User: I have a minibinder designed against a UrcA family protein from an unclassified Phenylobacterium.

Target, possibly a single domain: MRLAAALATGLMLSMFTAGSASAMEPVVAKLRAATEKKVKFVAAGTIFQSEGTQCVAAVPNYRTITLEACRQLSRRFGAIDSLGDARRSLSSEKLATCNGSRA

Starting design: SLRGQIEAIERYLRELDAIEVDLLQQIIPVQNALEADPGGELAAARRARIAELYEEYFEYTRPYTAWLIRKERLEAELAAQ

Backbone model:
């Protein structure tokens, strides 16, 4: 199953996007290092499902594309190559800060 | 004071964070169970439980954003003093 949010439920996606004033697009974090197994992880008030080089948040919030989310994901999965949705992403400055804070 | 109000909002947001994390952590095992047996007899109940938990989560998330915006406005006002 892809996720109740992403796949099983065009219905659930519709319900969740209708739960806010604007359509809520999935947020994707791209990982530098692949994860071997499907893992669910909470970061910045958001469930990410991580598999391969991607973590997908089907039900994001205002904190999902933030330095804090990036740091929490990075602690679990290593360096983050990008974090965003189809319209916007974490700035390169914040990405560098997120990845550099490991030093 | 402005600083005092900002600090009170910060404390409140930390409490909301804890509740939000708890709700999301309740969703994960139900999602995992649904994924393992998506055509089983419990699938509809599991989908309903997930939807119920997300509805509660949205109730907490909605006020969080409003308070965060309010905090940001107070911080800007404080910086202008």
């Amino acid at each position: 199953m892809r996720l109740a949010a992403a796949l099983a439920t065009g219905l659930m996606l519709s319900m969740f996007t209708a739960g806010s004033a604007s359509a809520m697009e999935p947020v994707v974090a791209k990982l530098r290092a692949a994860t071997e197994k499907k893992v669910k992880f909470v970061a910045a008030g958001t469930i990410f499902q991580s598999e391969g080089t991607q973590c997908v948040a089907a039900v994001p919030n205002y904190r999902t594309i933030t330095l804090e989310a990036c740091r929490q994901l990075s602690r679990r999965f290593g360096a983050i190559d990008s974090l965003g949705d189809a319209r916007r992403s974490l700035s390169s400055e914040k990405l560098a800060t997120c990845n550099g804070s490991r030093a | 004071s402005l600083r005092g109000q900002i600090e009170a909002i910060e404390r409140y947001l930390r409490e909301l964070d804890a509740i939000e994390v708890d709700l999301l952590q309740q969703i994960i095992p139900v999602q995992n169970a649904l994924e393992a047996d998506p055509g089983g007899e419990l699938a509809a109940a599991r989908r309903a439980r997930i939807a119920e938990l997300y509805e509660e989560y949205f109730e907490y998330t909605r006020p969080y954003t409003a308070w965060l915006i309010r905090k940001e406005r107070l911080e800007a006002e404080l910086a202008a003093q």

How does the binder sit?

Model: The structures are computed, and every effect on binding comes from calculation rather than experiment. On binder helix 1, Asp17 and Glu20 form salt bridges with target Arg63, while Leu24, Ile27 and Ile28 gather around target Ile47. Further along, Gln31, Asn32 and Glu35 meet target Lys40. On helix 2, Tyr54 and Phe58 rest against target Val59, and Tyr57 hydrogen-bonds to the target's Asn61 and Gly45 backbone.

User: Say we engineer N32D into the binder. Gain, loss, or no real change?

Model: A large predicted gain, making this the current lead. On helix 1, Asn32's hydrogen bond to target Lys40 becomes a salt bridge, plausibly a better match for the lysine's positive charge. The pose also shifts and binder Leu68 meets target Tyr62, which may contribute.

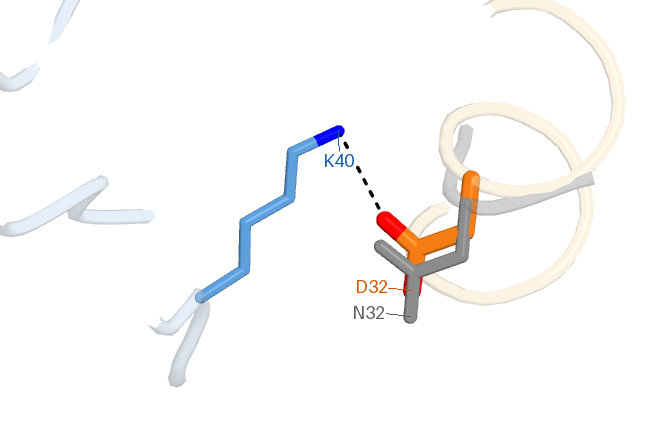
N32D beside target Lys40, with the old side chain gray, the new one orange and the target blue. Dashes in these pictures mark polar contacts in a single prediction; the text counts only contacts that most of the models share.

User: Assuming E35N were built, would it beat the current lead?

Model: Probably not; it is predicted to fall far short. Glu35 on helix 1 pairs with target Lys40, whereas the shorter, neutral asparagine hardly reaches it. Both charge and length may matter.

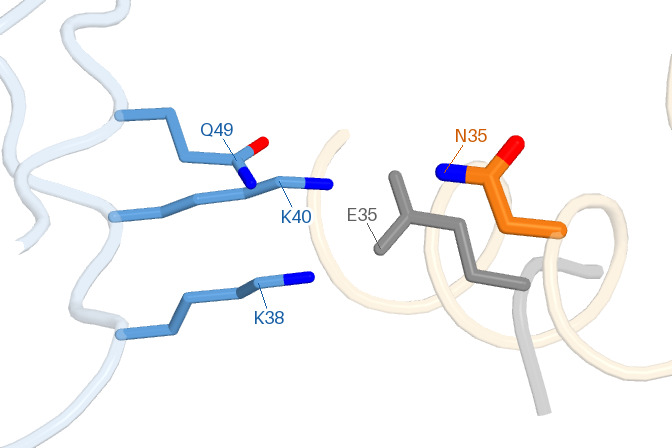
E35N with target Lys38, Lys40 and Gln49.

User: I'm deciding whether to order Q31E+E55R. Does it bind better or worse?

Model: Better, by prediction, and both mutations carry forward. On helix 1, Glu31 turns glutamine's hydrogen bond to target Lys40 into a salt bridge, and binder Ile69 gains contact with target Tyr62. Position 55 on helix 2 has no lasting target contact either way. The new charge pair is a plausible cause, though neither mutation is tested alone.

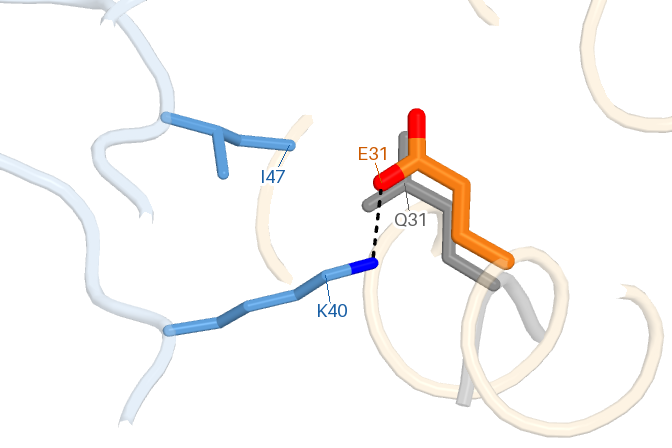
Q31E with target Lys40 and Ile47.

User: What's your best estimate: does Y54K+Y57E+F58L strengthen, weaken or preserve binding?

Model: Weakens it greatly, by this estimate. These mutations remove the helix 2 rings that cover target Val59 and hydrogen-bond to target Gly45 and Asn61. The design has no reliable placement, so its new contacts are unknown and no single mutation can be blamed.

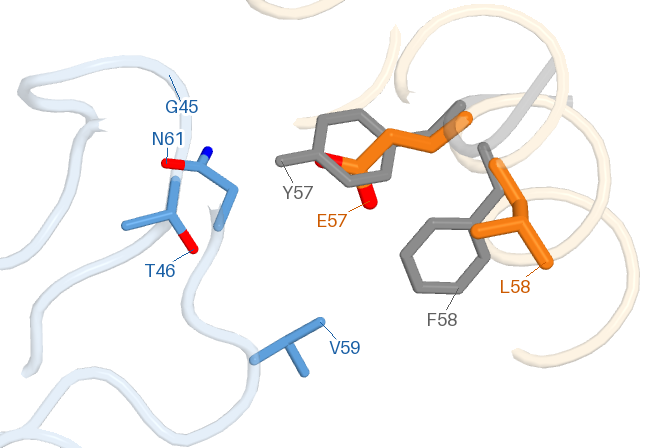
Y57E and F58L laid onto the earlier pose, with target Gly45, Thr46, Val59 and Asn61.

User: Suppose we make D17L. Gain, loss, or no real change?

Model: A predicted loss. Asp17 on helix 1 forms a salt bridge with target Arg63, while leucine only grazes target Gly45. Binder Tyr64 also loses its hydrogen bond to that arginine. The hydrophobic side chain seems to find little to replace the charge pair.

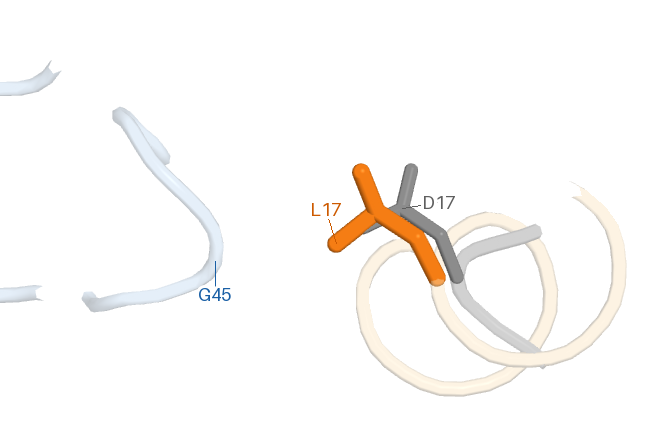
D17L near target Gly45, with the old binder laid onto the new pose.

User: Would I28L+E72F beat the current lead?

Model: Probably not; its computed binding is far weaker. In the lead, Ile28 on helix 1 nestles against target Lys40, Phe41 and Ile47, and Glu72 on helix 2 hydrogen-bonds to target Tyr62. Leucine branches differently and phenylalanine cannot make that bond, but without a trustworthy pose the cause stays open.

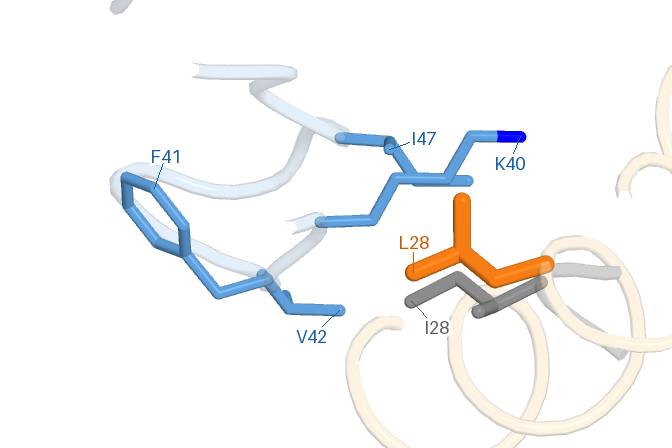
I28L laid onto the earlier pose, with target Lys40, Phe41, Val42 and Ile47.

User: If I order Y54R, should I expect better or worse binding?

Model: Much worse, the prediction says. Arginine still touches target Val59 from helix 2, as tyrosine does. However, binder Gln25, Phe58 and Glu72 lose their respective contacts with target Val42, Val59 and Tyr62. A flexible, charged chain may support the surrounding interface less well than a flat ring.

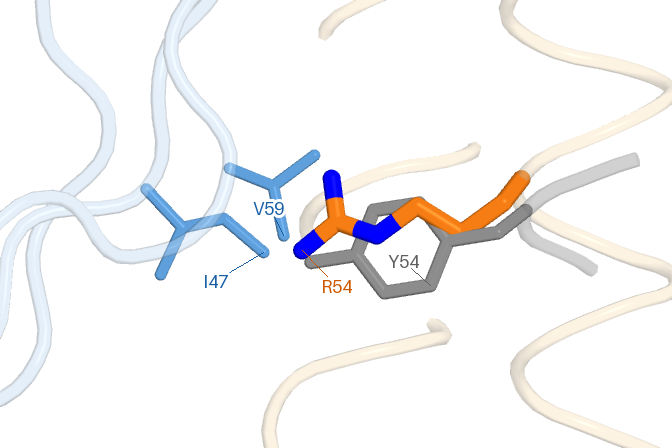
Y54R with target Ile47 and Val59.

User: Would you estimate that E72N strengthens, weakens or preserves binding?

Model: Weakens, by this estimate. Glu72 on helix 2 hydrogen-bonds to target Tyr62, while asparagine makes no persistent contact. It is polar, but probably too short or too weak an acceptor to hold the tyrosine.

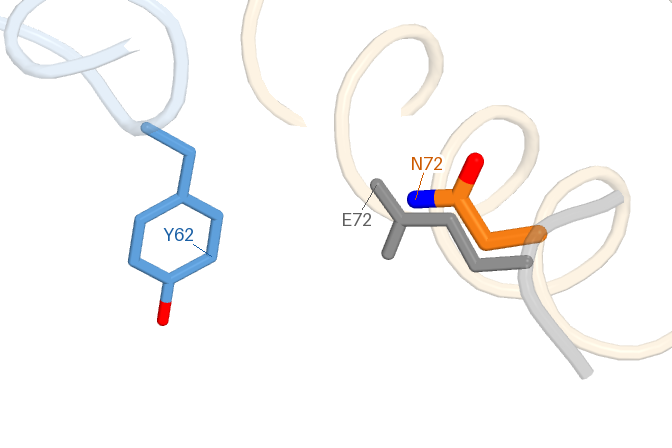
E72N with target Tyr62.

User: Say we introduce Y64E. Gain, loss, or neither?

Model: No real change is predicted, so the lead keeps Tyr64. This helix 2 residue lies against target Arg63 and hydrogen-bonds to it, whereas glutamate does both with target Tyr62. Meanwhile, binder Glu20 loses its bridge to target Arg63, and binder Thr65 and Ile69 leave target Tyr62. The gains and losses may cancel.

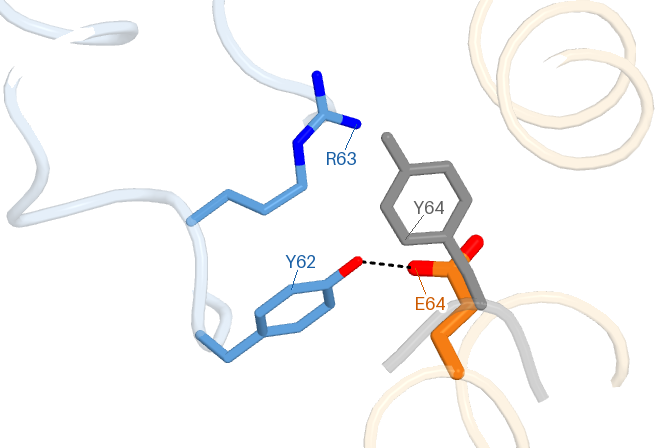
Y64E with target Tyr62 and Arg63.

User: If E20Y were built, would it outdo the current lead?

Model: Probably not; it is expected to fall short. On helix 1, Glu20's salt bridge with target Arg63 gives way to a hydrogen bond, and the tyrosine leans on target Gly45. That apparently does not repay the lost charge.

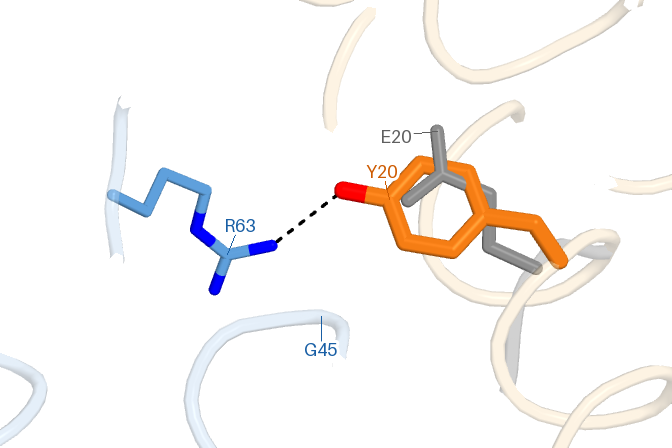
E20Y near target Gly45 and Arg63, with the old binder laid onto the new pose.

User: What about ordering E20W: better or worse than the current lead?

Model: Worse; predicted binding drops sharply. Tryptophan also rests on target Gly45, but replaces the bridge to target Arg63 with no bond at all. Binder Ile69 and Glu72 lose target Tyr62 too, suggesting that the bulky ring disturbs the wider fit.

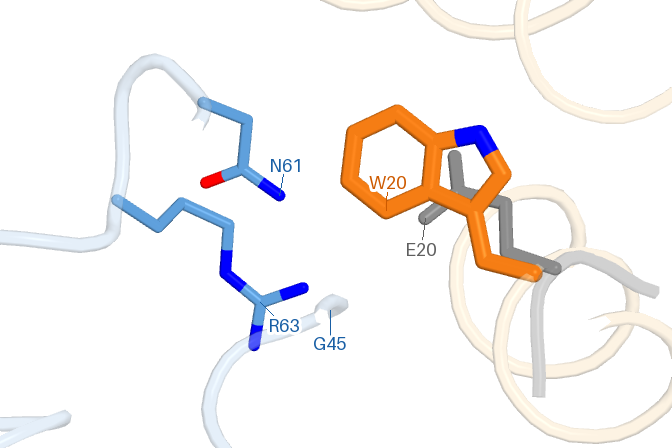
E20W with target Gly45, Asn61 and Arg63.

User: Your best estimate for Y54K+Y57Q: is binding strengthened, weakened or preserved?

Model: Greatly weakened, by this estimate. Helix 2 gives up Tyr54, which covers target Val59, and Tyr57, which bonds to target Gly45 and Asn61. The design cannot be placed with confidence, so the replacements' contacts are unknown. Keeping binder Phe58 is evidently not enough.

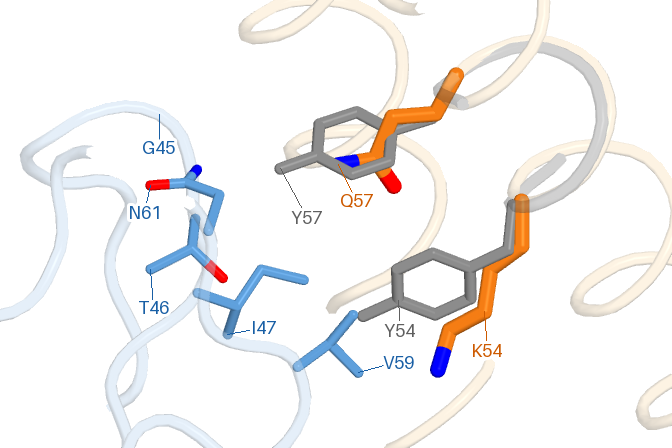
Y54K+Y57Q laid onto the earlier pose, with target Gly45, Ile47, Val59 and Asn61.

User: Say we engineer in E59R+T61D+A66Y. Gain, loss, or no real change?

Model: A predicted gain, and this design becomes the current lead. All three mutations lie on helix 2. Thr61 has no stable target contact, but Asp61 forms a salt bridge with target Arg63, while binder Tyr64 loses its hydrogen bond to that arginine. Positions 59 and 66 make no lasting target contact before or after. The bridge may explain the gain, but no design isolates it.

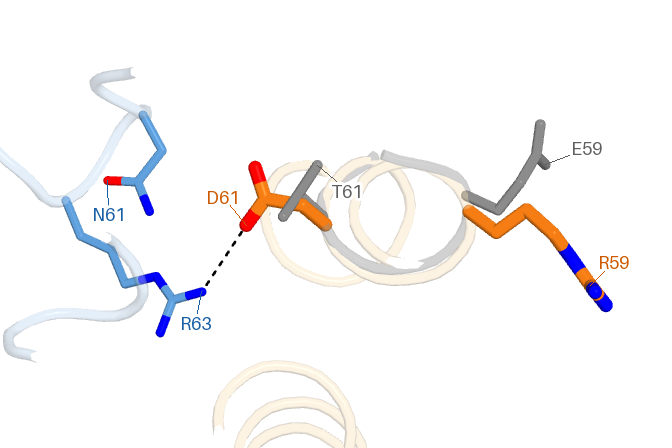
T61D and E59R with target Asn61 and Arg63.

User: Would a Y64V design beat the current lead?

Model: Probably not; they are predicted to be even, so the lead stands. Tyr64 now simply rests against target Arg63, and valine does likewise, with binder Leu68 joining in. The ring seems dispensable.

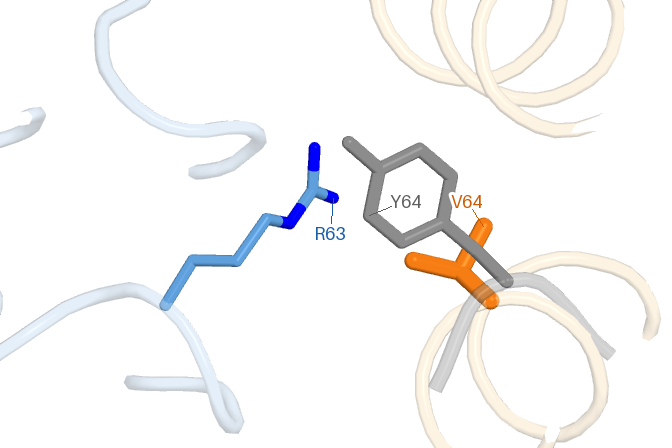
Y64V with target Arg63.

User: I'm considering ordering F58L. Better or worse?

Model: Neither; modelled binding is about the same, and Phe58 stays. Leucine on helix 2 loses the ring's contact with target Val59, and binder Glu35 loses the salt bridge it now makes with target Lys38. The contacts don't explain why this is tolerated.

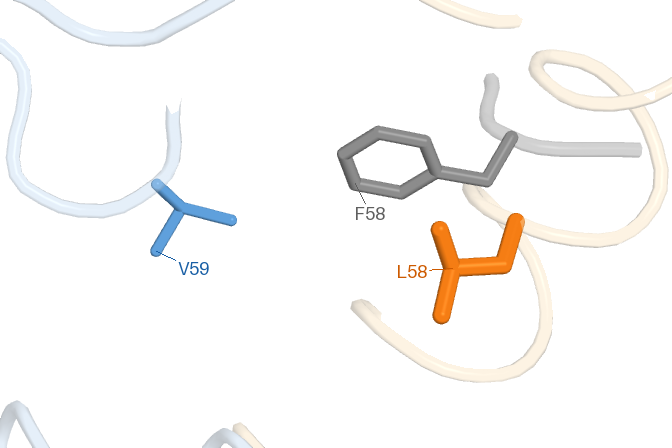
F58L with target Val59.

User: Could you estimate whether I28V strengthens, weakens or preserves binding?

Model: Preserves it, by this estimate, and the lead is unchanged. The smaller valine on helix 1 loses target Phe41 but still meets target Lys40 and Ile47, which seems sufficient.

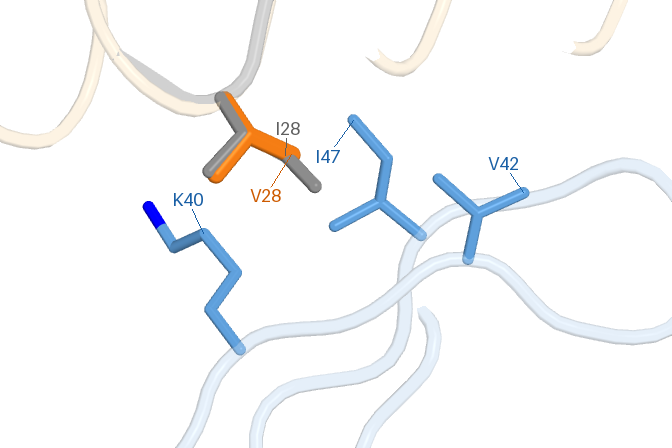
I28V near target Lys40, Val42 and Ile47, with the old binder laid onto the new pose.

User: Which design is best overall?

Model: The one carrying Q31E+N32D+E55R+E59R+T61D+A66Y. It is predicted to bind far better than the start, with a confidently modelled interface.

Its sequence: SLRGQIEAIERYLRELDAIEVDLLQQIIPVEDALEADPGGELAAARRARIAELYREYFRYDRPYTYWLIRKERLEAELAAQ

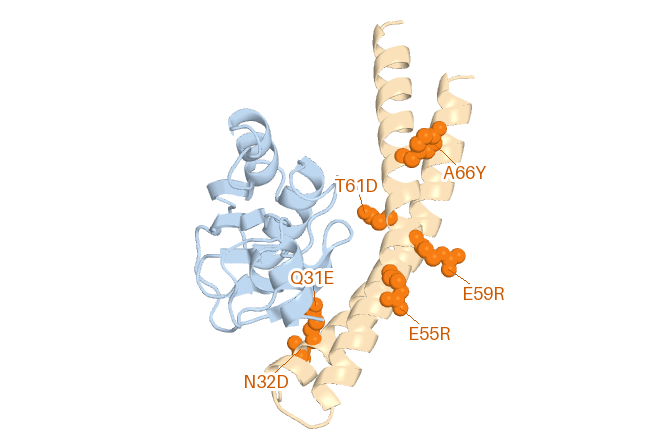
The whole final complex, with the target pale blue, the binder pale orange and side chains that differ from the start as orange spheres.

User: So what does this target want from a binder?

Model: The predictions favor acidic side chains on both sides of a hydrophobic centre. Binder Glu31 and Asp32 pair with target Lys40, and binder Glu35 with target Lys38. On the other side, binder Asp17, Glu20 and Asp61 surround target Arg63.

In between, the binder's aliphatic Leu24, Ile27 and Ile28 cover target Ile47, though only position 28 is varied, and valine serves there too. On helix 2, the predictions favor a ring at 54 against target Val59 and glutamate at 72 reaching target Tyr62. Binder Tyr57 looks worth keeping for its hydrogen bonds, although it is never changed alone. Positions 58 and 64 are more forgiving.

They argue against neutralizing or shortening binder Glu35 and Glu72, putting hydrophobic or aromatic side chains at 17 or 20, and placing positive charge at 54.